# Mutational analysis of a minibinder against glutaredoxin-1

The target was glutaredoxin-1, a small enzyme that uses glutathione to reduce disulfides. The site addressed by the 88-residue minibinder comprised the beginning of a helix, the loop leading into it, and the neighbouring surface. All structures and binding effects reported here were computed, and none was measured.

Target sequence: MTQEFVQSKIKSDTVAVFIKPTCPYCQSAMRLLSKYPFKKGHLEFIDITTQNDMTGIQNYFQQTTGARTVPRVYIGEVCIGGYSDLAALEEQEKLSQELMQIGALQ

Starting binder sequence: GPEEEERARALEIRAHMERLIRVHKQDARNANERELEDILEDVEMAIPFYAEELRGFSPPFARMLARVLRELQRFAQELREMLRRARQ

Computed backbone of the complex, before any changes:
Amino acid sequence: MTQEFVQSKIKSDTVAVFIKPTCPYCQSAMRLLSKYPFKKGHLEFIDITTQNDMTGIQNYFQQTTGARTVPRVYIGEVCIGGYSDLAALEEQEKLSQELMQIGALQ
Amino acid sequence: GPEEEERARALEIRAHMERLIRVHKQDARNANERELEDILEDVEMAIPFYAEELRGFSPPFARMLARVLRELQRFAQELREMLRRARQ
């Protein structure tokens, strides 16, 4: 089930990023997040193109987060949005603090 | 050194654009109208991203990447035409 699949990836102490491998903004999000010293298993990139109901997953993102586009970035249980939102946190020097607060970093 | 790092990055970006074109051309072959709209959206989003990336490269690499970007832009036009036909 689409909702169950998405929800299974969202945990209070992890970062989950839903991606399409060919999306350049997804590649940028992955590069940005990979600079941080995540605990093993606390950063996950989820390729939605491998799912039978990719369109349903994107519709679920639209309904629950306000946008259907990837990347969809969850810091803990909160969707912060897409790449521009992630980059804004990094530029404002707030991303490290957010990641530490959820317990995702070593 | 610096030129070798720039070349490696340029080749990586070229490969990413070429993969995007290849994968989406394959997907478009049997795409319905909704799927074509989704593909076009993904392609059109990528074009300004790579156009900005080009600006960070010295001329030989920028010219190489521009050739592939023009291929991507041409593919977007093909998708628009395919979508126009699907809506008739």
């Amino acid at each position: 089930m689409t909702q169950e699949f998405v929800q299974s990836k969202i945990k209070s102490d992890t970062v989950a990023v839903f991606i399409k491998p060919t999306c350049p903004y997804c590649q940028s999000a992955m590069r940005l997040l990979s600079k941080y010293p995540f605990k093993k298993g606390h950063l996950e990139f989820i390729d939605i193109t491998t799912q039978n109901d990719m369109t349903g997953i994107q519709n679920y993102f639209q309904q629950t987060t306000g946008a259907r586009t990837v990347p969809r970035v969850y810091i803990g249980e909160v969707c912060i949005g897409g790449y521009s939102d992630l980059a804004a946190l990094e530029e404002q020097e707030k991303l490290s603090q957010e990641l530490m607060q959820i317990g995702a970093l070593q | 050194g610096p030129e070798e790092e720039e070349r490696a990055r340029a080749l990586e970006i070229r490969a990413h654009m070429e993969r995007l074109i290849r994968v989406h051309k394959q997907d478009a072959r049997n795409a319905n109208e909704r799927e074509l709209e989704d593909i076009l959206e993904d392609v059109e989003m990528a074009i300004p991203f790579y156009a900005e990336e080009l600006r960070g490269f010295s001329p030989p690499f920028a010219r190489m990447l521009a050739r592939v970007l023009r291929e991507l832009q041409r593919f977007a036009q093909e998708l628009r035409e395919m979508l126009r036909r699907a809506r008739q």

In the starting design, binder helix 1 lay against target T22 and Q27, while helix 2 covered target P24 and Y25 and formed salt bridges with target K20 and R68. Each mutant was made from, and compared with, the best design so far, termed the template.

## R19E and D42T

Binder R19, on helix 1, grazed target P21 and T22, and binder D42, on helix 2, formed a salt bridge with target K20. With R19E and D42T, predicted binding fell sharply. The mutant could not be placed reliably on the target. Threonine cannot replace the negative charge facing K20, a plausible cause, although the charge reversal at position 19 may also have contributed.

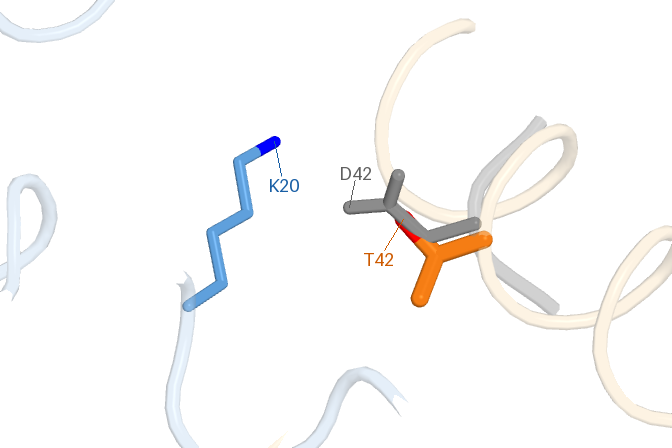
D42T beside target K20, with the mutant laid onto the template's pose; the old side chain is gray, the new one orange and target residues blue. The close-ups each come from a single predicted structure, whose polar contacts are dashed; the description keeps to bonds found in a majority of the models.

## H16N

H16N replaced a helix 1 histidine that packed against target Q27 and hydrogen bonded to it. Relative to the template, modelled binding improved, and the mutation was carried forward. The smaller asparagine only brushed Q27. The contacts did not explain the gain, but they suggested that this hydrogen bond was dispensable.

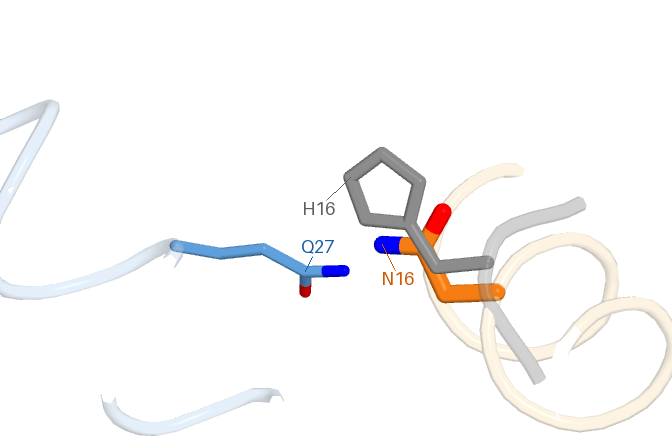
H16N beside target Q27.

## R19M and F49M

Binder R19 lay at the edge of target P21 and T22, while F49, on binder helix 2, rested on target P24 and Y25. Predicted affinity for the R19M/F49M mutant dropped steeply. No dependable binding pose emerged. A flexible methionine may cover proline and tyrosine rings less well than phenylalanine does, though the mutations were not tested separately.

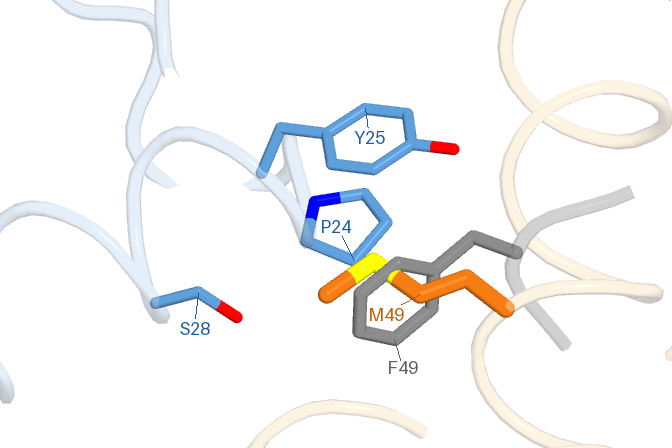
F49M with target P24, Y25 and S28.

## A46E and F49H

On binder helix 2, A46 sat against target P24, and F49 against both P24 and Y25. When A46E and F49H were introduced, computed binding went far down. The position of the binder became uncertain. Both mutations put polar groups on a largely nonpolar patch, where shedding water would be costly, and either could have been responsible.

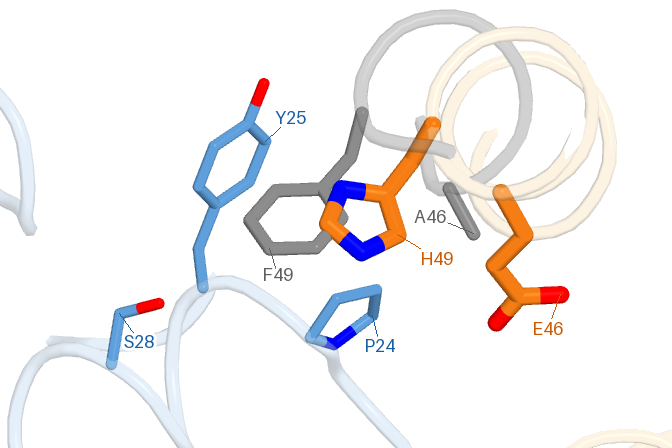
F49H and A46E with target P24, Y25 and S28.

## R19F and D42N

R19F altered the binder's light contact with target P21 and T22, and D42N neutralized the aspartate that packed and paired with target K20. Against the template, predicted binding deteriorated greatly, and no trustworthy pose was found. Asparagine keeps roughly the shape of aspartate, so the result was consistent with a need for charge at position 42. However, R19 had again changed alongside it.

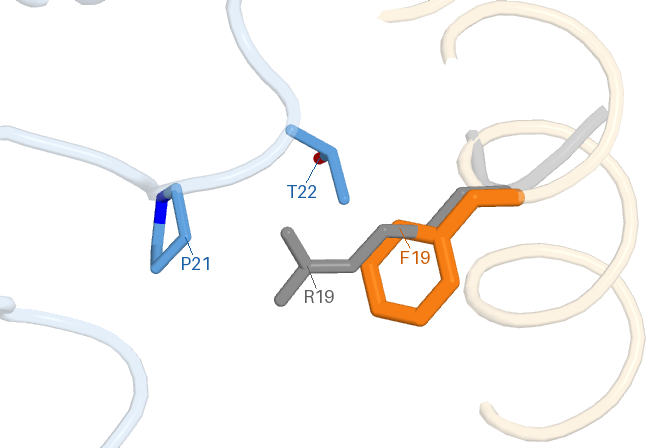
R19F near target P21 and T22, with the mutant laid onto the template's pose.

## F49N and Y50L

The adjacent helix 2 aromatics F49 and Y50 both lay on target P24, with F49 also reaching target Y25. Predicted affinity for the F49N/Y50L mutant was much lower. Binder N49 hydrogen bonded to target Q27, L50 made no lasting contact, and A46 lost its packing on P24. A polar contact apparently could not compensate for uncovering the proline.

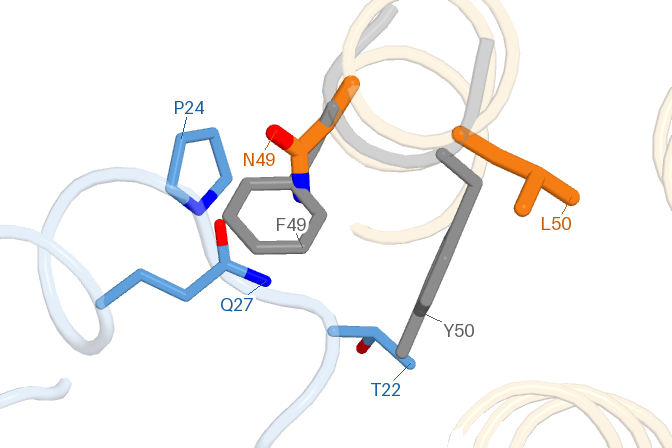
F49N and Y50L with target T22, P24 and Q27, the template binder being laid onto the new pose.

## L20Q

Binder L20, on helix 1, packed against T22 in the target loop. The effect of L20Q was a large decline in modelled binding. The glutamine formed a hydrogen bond to the T22 backbone. Since this was the only mutation, nonpolar packing here appeared to be worth more than a hydrogen bond for which water competes.

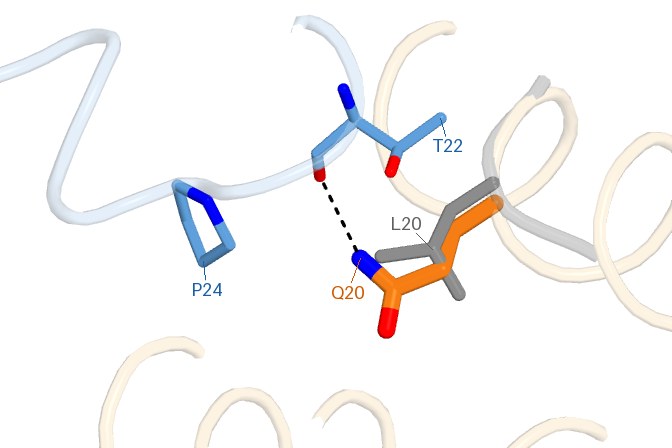
L20Q with target T22 and P24.

## D38E

D38E lengthened a helix 2 aspartate that hydrogen bonded to target T55 and formed a salt bridge with target R68. Computed binding remained about level with the template, which was retained. E38 kept the bond to T55 but not the salt bridge. Elsewhere, binder E41 lost its salt bridge to R68, binder R34 and D42 stopped packing on T55 and K20, respectively, and binder N16 gained packing on target Q27. Why the losses cost so little was unclear.

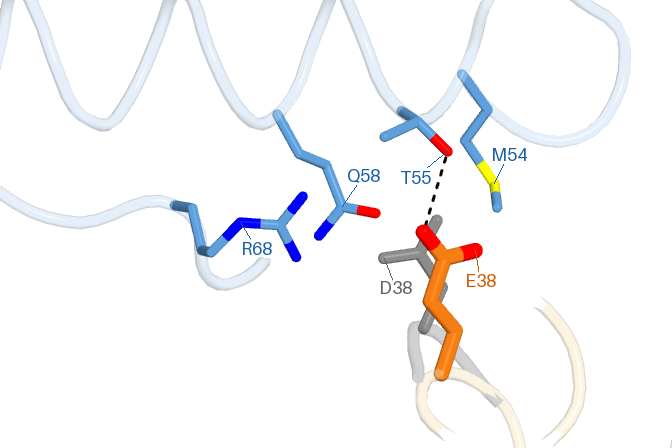
D38E with target M54, T55, Q58 and R68.

## D38L and A46V

Binder D38 made polar contacts with target T55 and R68, and binder A46 fitted against target P24. Expected affinity for the D38L/A46V mutant decreased greatly. L38 packed on T55 and R68, V46 still met P24, and binder R34 gained a hydrogen bond to target N59. Loss of the acid may have been responsible, but valine is also bulkier than alanine and less suited to a helix.

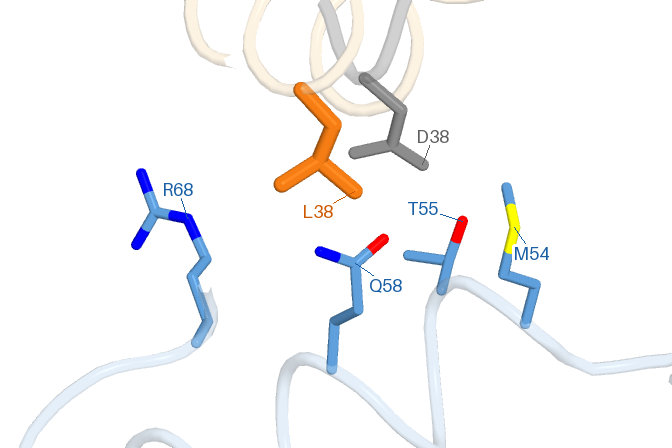
D38L with target M54, T55, Q58 and R68.

## L20T and A46G

Binder L20 and A46 supplied nonpolar contacts to target T22 and P24, respectively. With L20T and A46G, predicted binding weakened severely. Both smaller residues only skimmed their former partners. Reduced packing was the likely reason, perhaps compounded by glycine loosening helix 2, but the share of each mutation was unresolved.

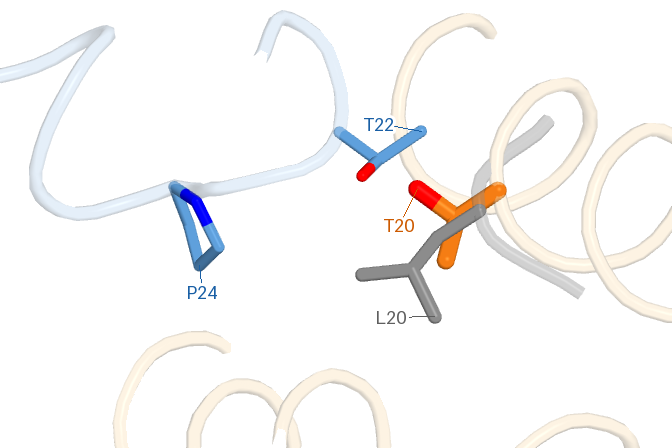
L20T with target T22 and P24.

## D38K

D38K reversed the charge of the binder residue that engaged target T55 and R68. Compared with the template, modelled binding was far poorer. No reliable arrangement of the complex was obtained. A lysine facing R68 would be expected to turn attraction into repulsion.

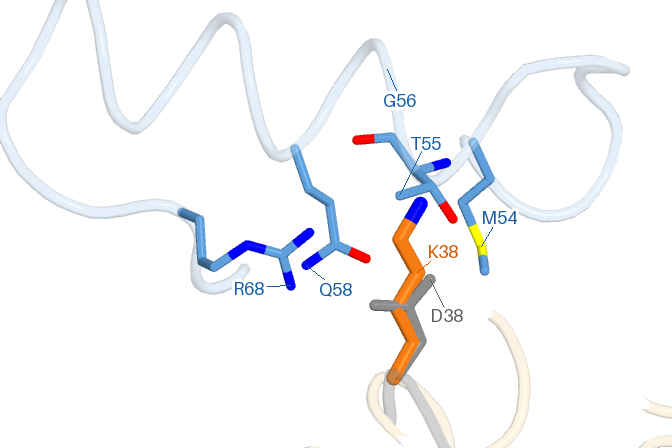
D38K with target M54, T55, G56, Q58 and R68, the mutant being laid onto the template's pose.

## R34Q and E41Q

On binder helix 2, R34 packed against target T55 and E41 formed a salt bridge with target R68. Predicted affinity for the R34Q/E41Q mutant went up, and it became the template, with H16N retained. Q34 lightly touched T55 and R68, Q41 settled against target T69, and binder D38 lost its hydrogen bond to T55. The T69 packing or the removal of positive charge near R68 could have helped; this mutant did not distinguish them.

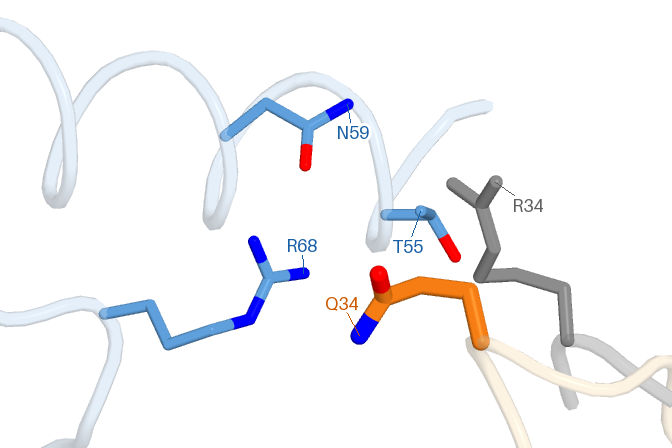
R34Q with target T55, N59 and R68.

## D38N

In the new template, binder D38 still formed its salt bridge with target R68. With D38N, computed binding went down. The asparagine hydrogen bonded to target T55 and R68, while binder Q41 came off target T69. In this background, neutral hydrogen bonds seemed an incomplete substitute for the charged pair.

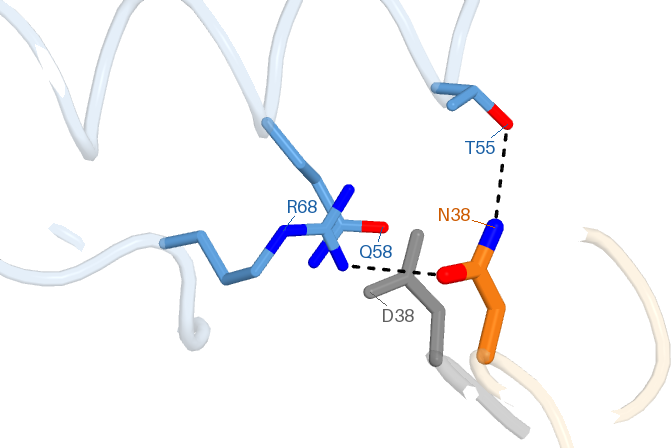
D38N with target T55, Q58 and R68.

## F49I

F49I exchanged the binder ring lying on target P24 and Y25 for a branched aliphatic side chain. Relative to the template, predicted binding deteriorated sharply. I49 still contacted both residues, but binder M45 lost its packing on target T69. This single mutation implied that hydrophobicity alone was insufficient and that the broad, flat phenyl ring mattered, in keeping with the earlier replacements at this position.

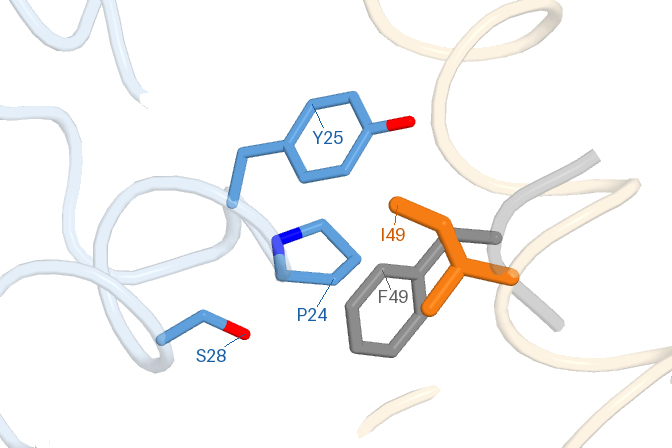
F49I with target P24, Y25 and S28.

## H24F

Binder H24, on helix 1, made only marginal contact with target T22. Modelled affinity for the H24F mutant declined. The phenylalanine grazed target T22 and C23, and binder D42 gained packing on C23. The added nonpolar surface apparently found little to cover, but the contacts offered no clear cause for the decline.

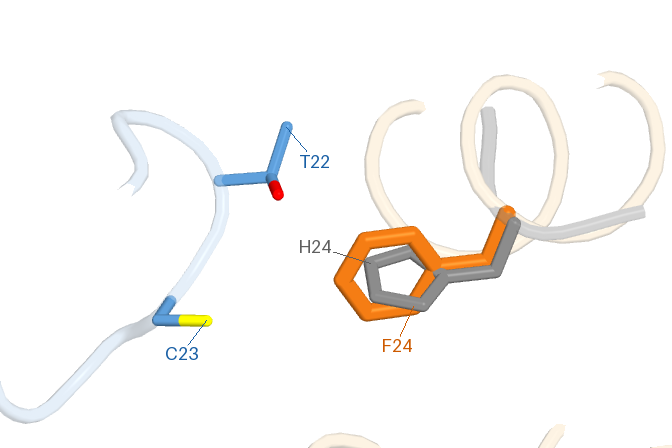
H24F with target T22 and C23.

## Q26A and P48E

Binder Q26, on helix 1, had no persistent target contact, and P48, within helix 2, just reached target Y25. With Q26A and P48E, predicted binding rose, and both mutations joined the template. A26 likewise made no steady contact, whereas E48 hydrogen bonded to Y25. That bond and the removal of a proline from a helix were plausible benefits, although alanine may also have stabilized helix 1.

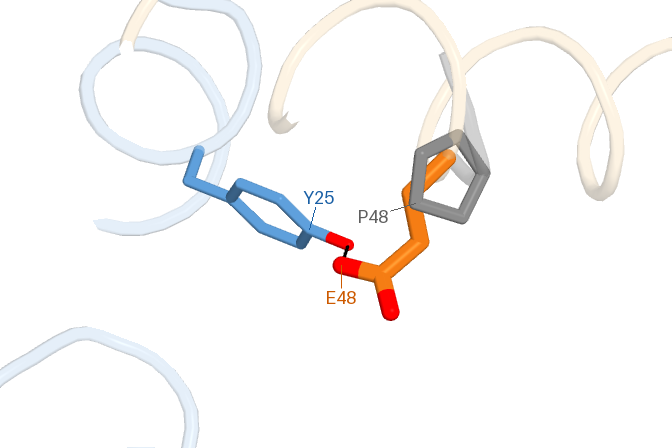
P48E beside target Y25.

## D38E in the later template

D38E was tested again, now with Q34 and Q41 flanking the binder aspartate that paired with target R68. Against this template, computed binding worsened greatly. E38 hydrogen bonded to target T55 in place of the salt bridge. Binder Q34 lost its packing on R68, and Q41 and M45 lost theirs on target T69. On helix 1, N16, R19 and H24 gained hydrogen bonds to target Q27, the P21 backbone and T22, respectively. The longer acid may have shifted helix 2 off the R68–T69 loop, on which this template perhaps relied more than the one that tolerated D38E.

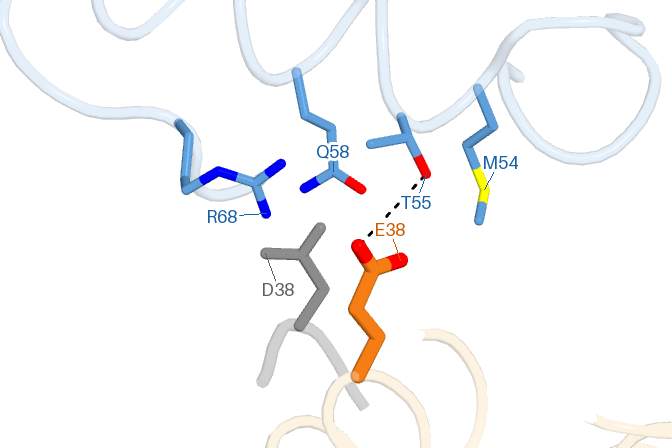
D38E in the later template, with target M54, T55, Q58 and R68.

## Q34R

Q34R restored the starting residue at a binder position where glutamine packed against target R68. Predicted affinity for this mutant stayed about the same, and the template was kept. R34 packed on target T55 and R68 but brought like charges together, effects that may have cancelled. This pointed to E41Q as the likelier source of the earlier R34Q/E41Q gain, although the background had since changed.

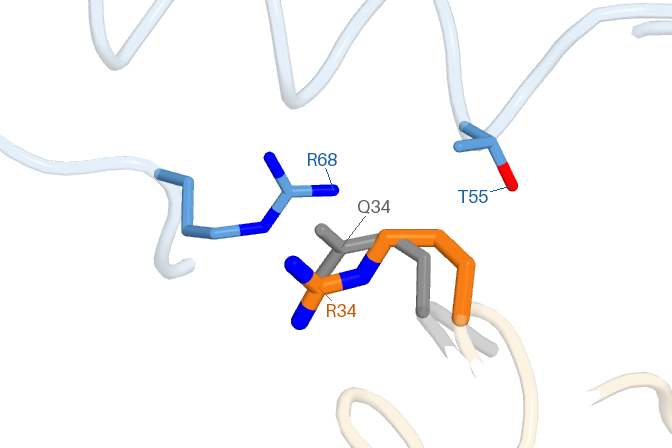
Q34R with target T55 and R68.

## Final design and interface preferences

The best design was the Q26A/P48E mutant, which also carried H16N, R34Q and E41Q. Its predicted binding was far better than that of the starting design, and its interface was modelled with confidence.

Final binder sequence: GPEEEERARALEIRANMERLIRVHKADARNANEQELEDILQDVEMAIEFYAEELRGFSPPFARMLARVLRELQRFAQELREMLRRARQ

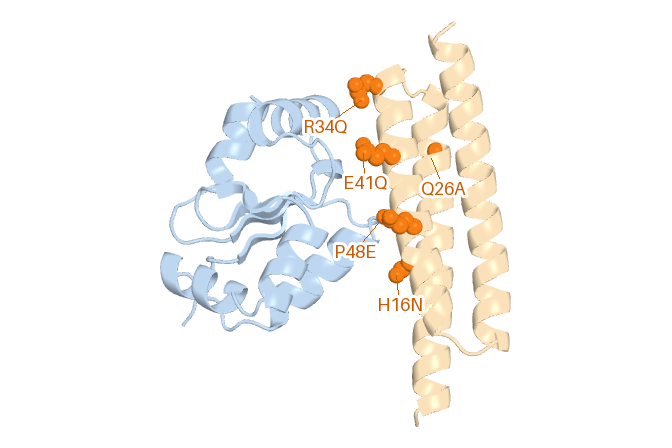
The final complex, with the target pale blue, the binder pale orange and side chains that differ from the start shown as orange spheres.

The predictions favored close nonpolar packing over target T22, P24 and Y25. Binder L20, supported by R19 and V23, covered T22, while A46, F49 and Y50 covered P24, and M45 and F49 met Y25. Single mutations gave the clearest support for leucine at position 20 and phenylalanine at 49. The case for a small alanine at 46 and an aromatic at 50 rested on double mutants, and V23 and M45 were never varied.

Around this patch, the predictions favored short acids facing the target's basic residues: binder D38 opposite R68 and D42 opposite K20, although D42 was only changed together with R19. The preferred designs also had glutamine at 41 against target T69, glutamate rather than proline at 48 beside target Y25, and asparagine at 16. Position 34 accepted either glutamine or arginine.

Changes to avoid, by these predictions, were polar or smaller residues in the packing patch, loss of the phenyl ring at binder position 49, phenylalanine at 24, and a neutral or positive residue at 38, where even glutamate was tolerated only in the earlier template. New hydrogen bonds did not rescue modelled binding when the central packing was lost.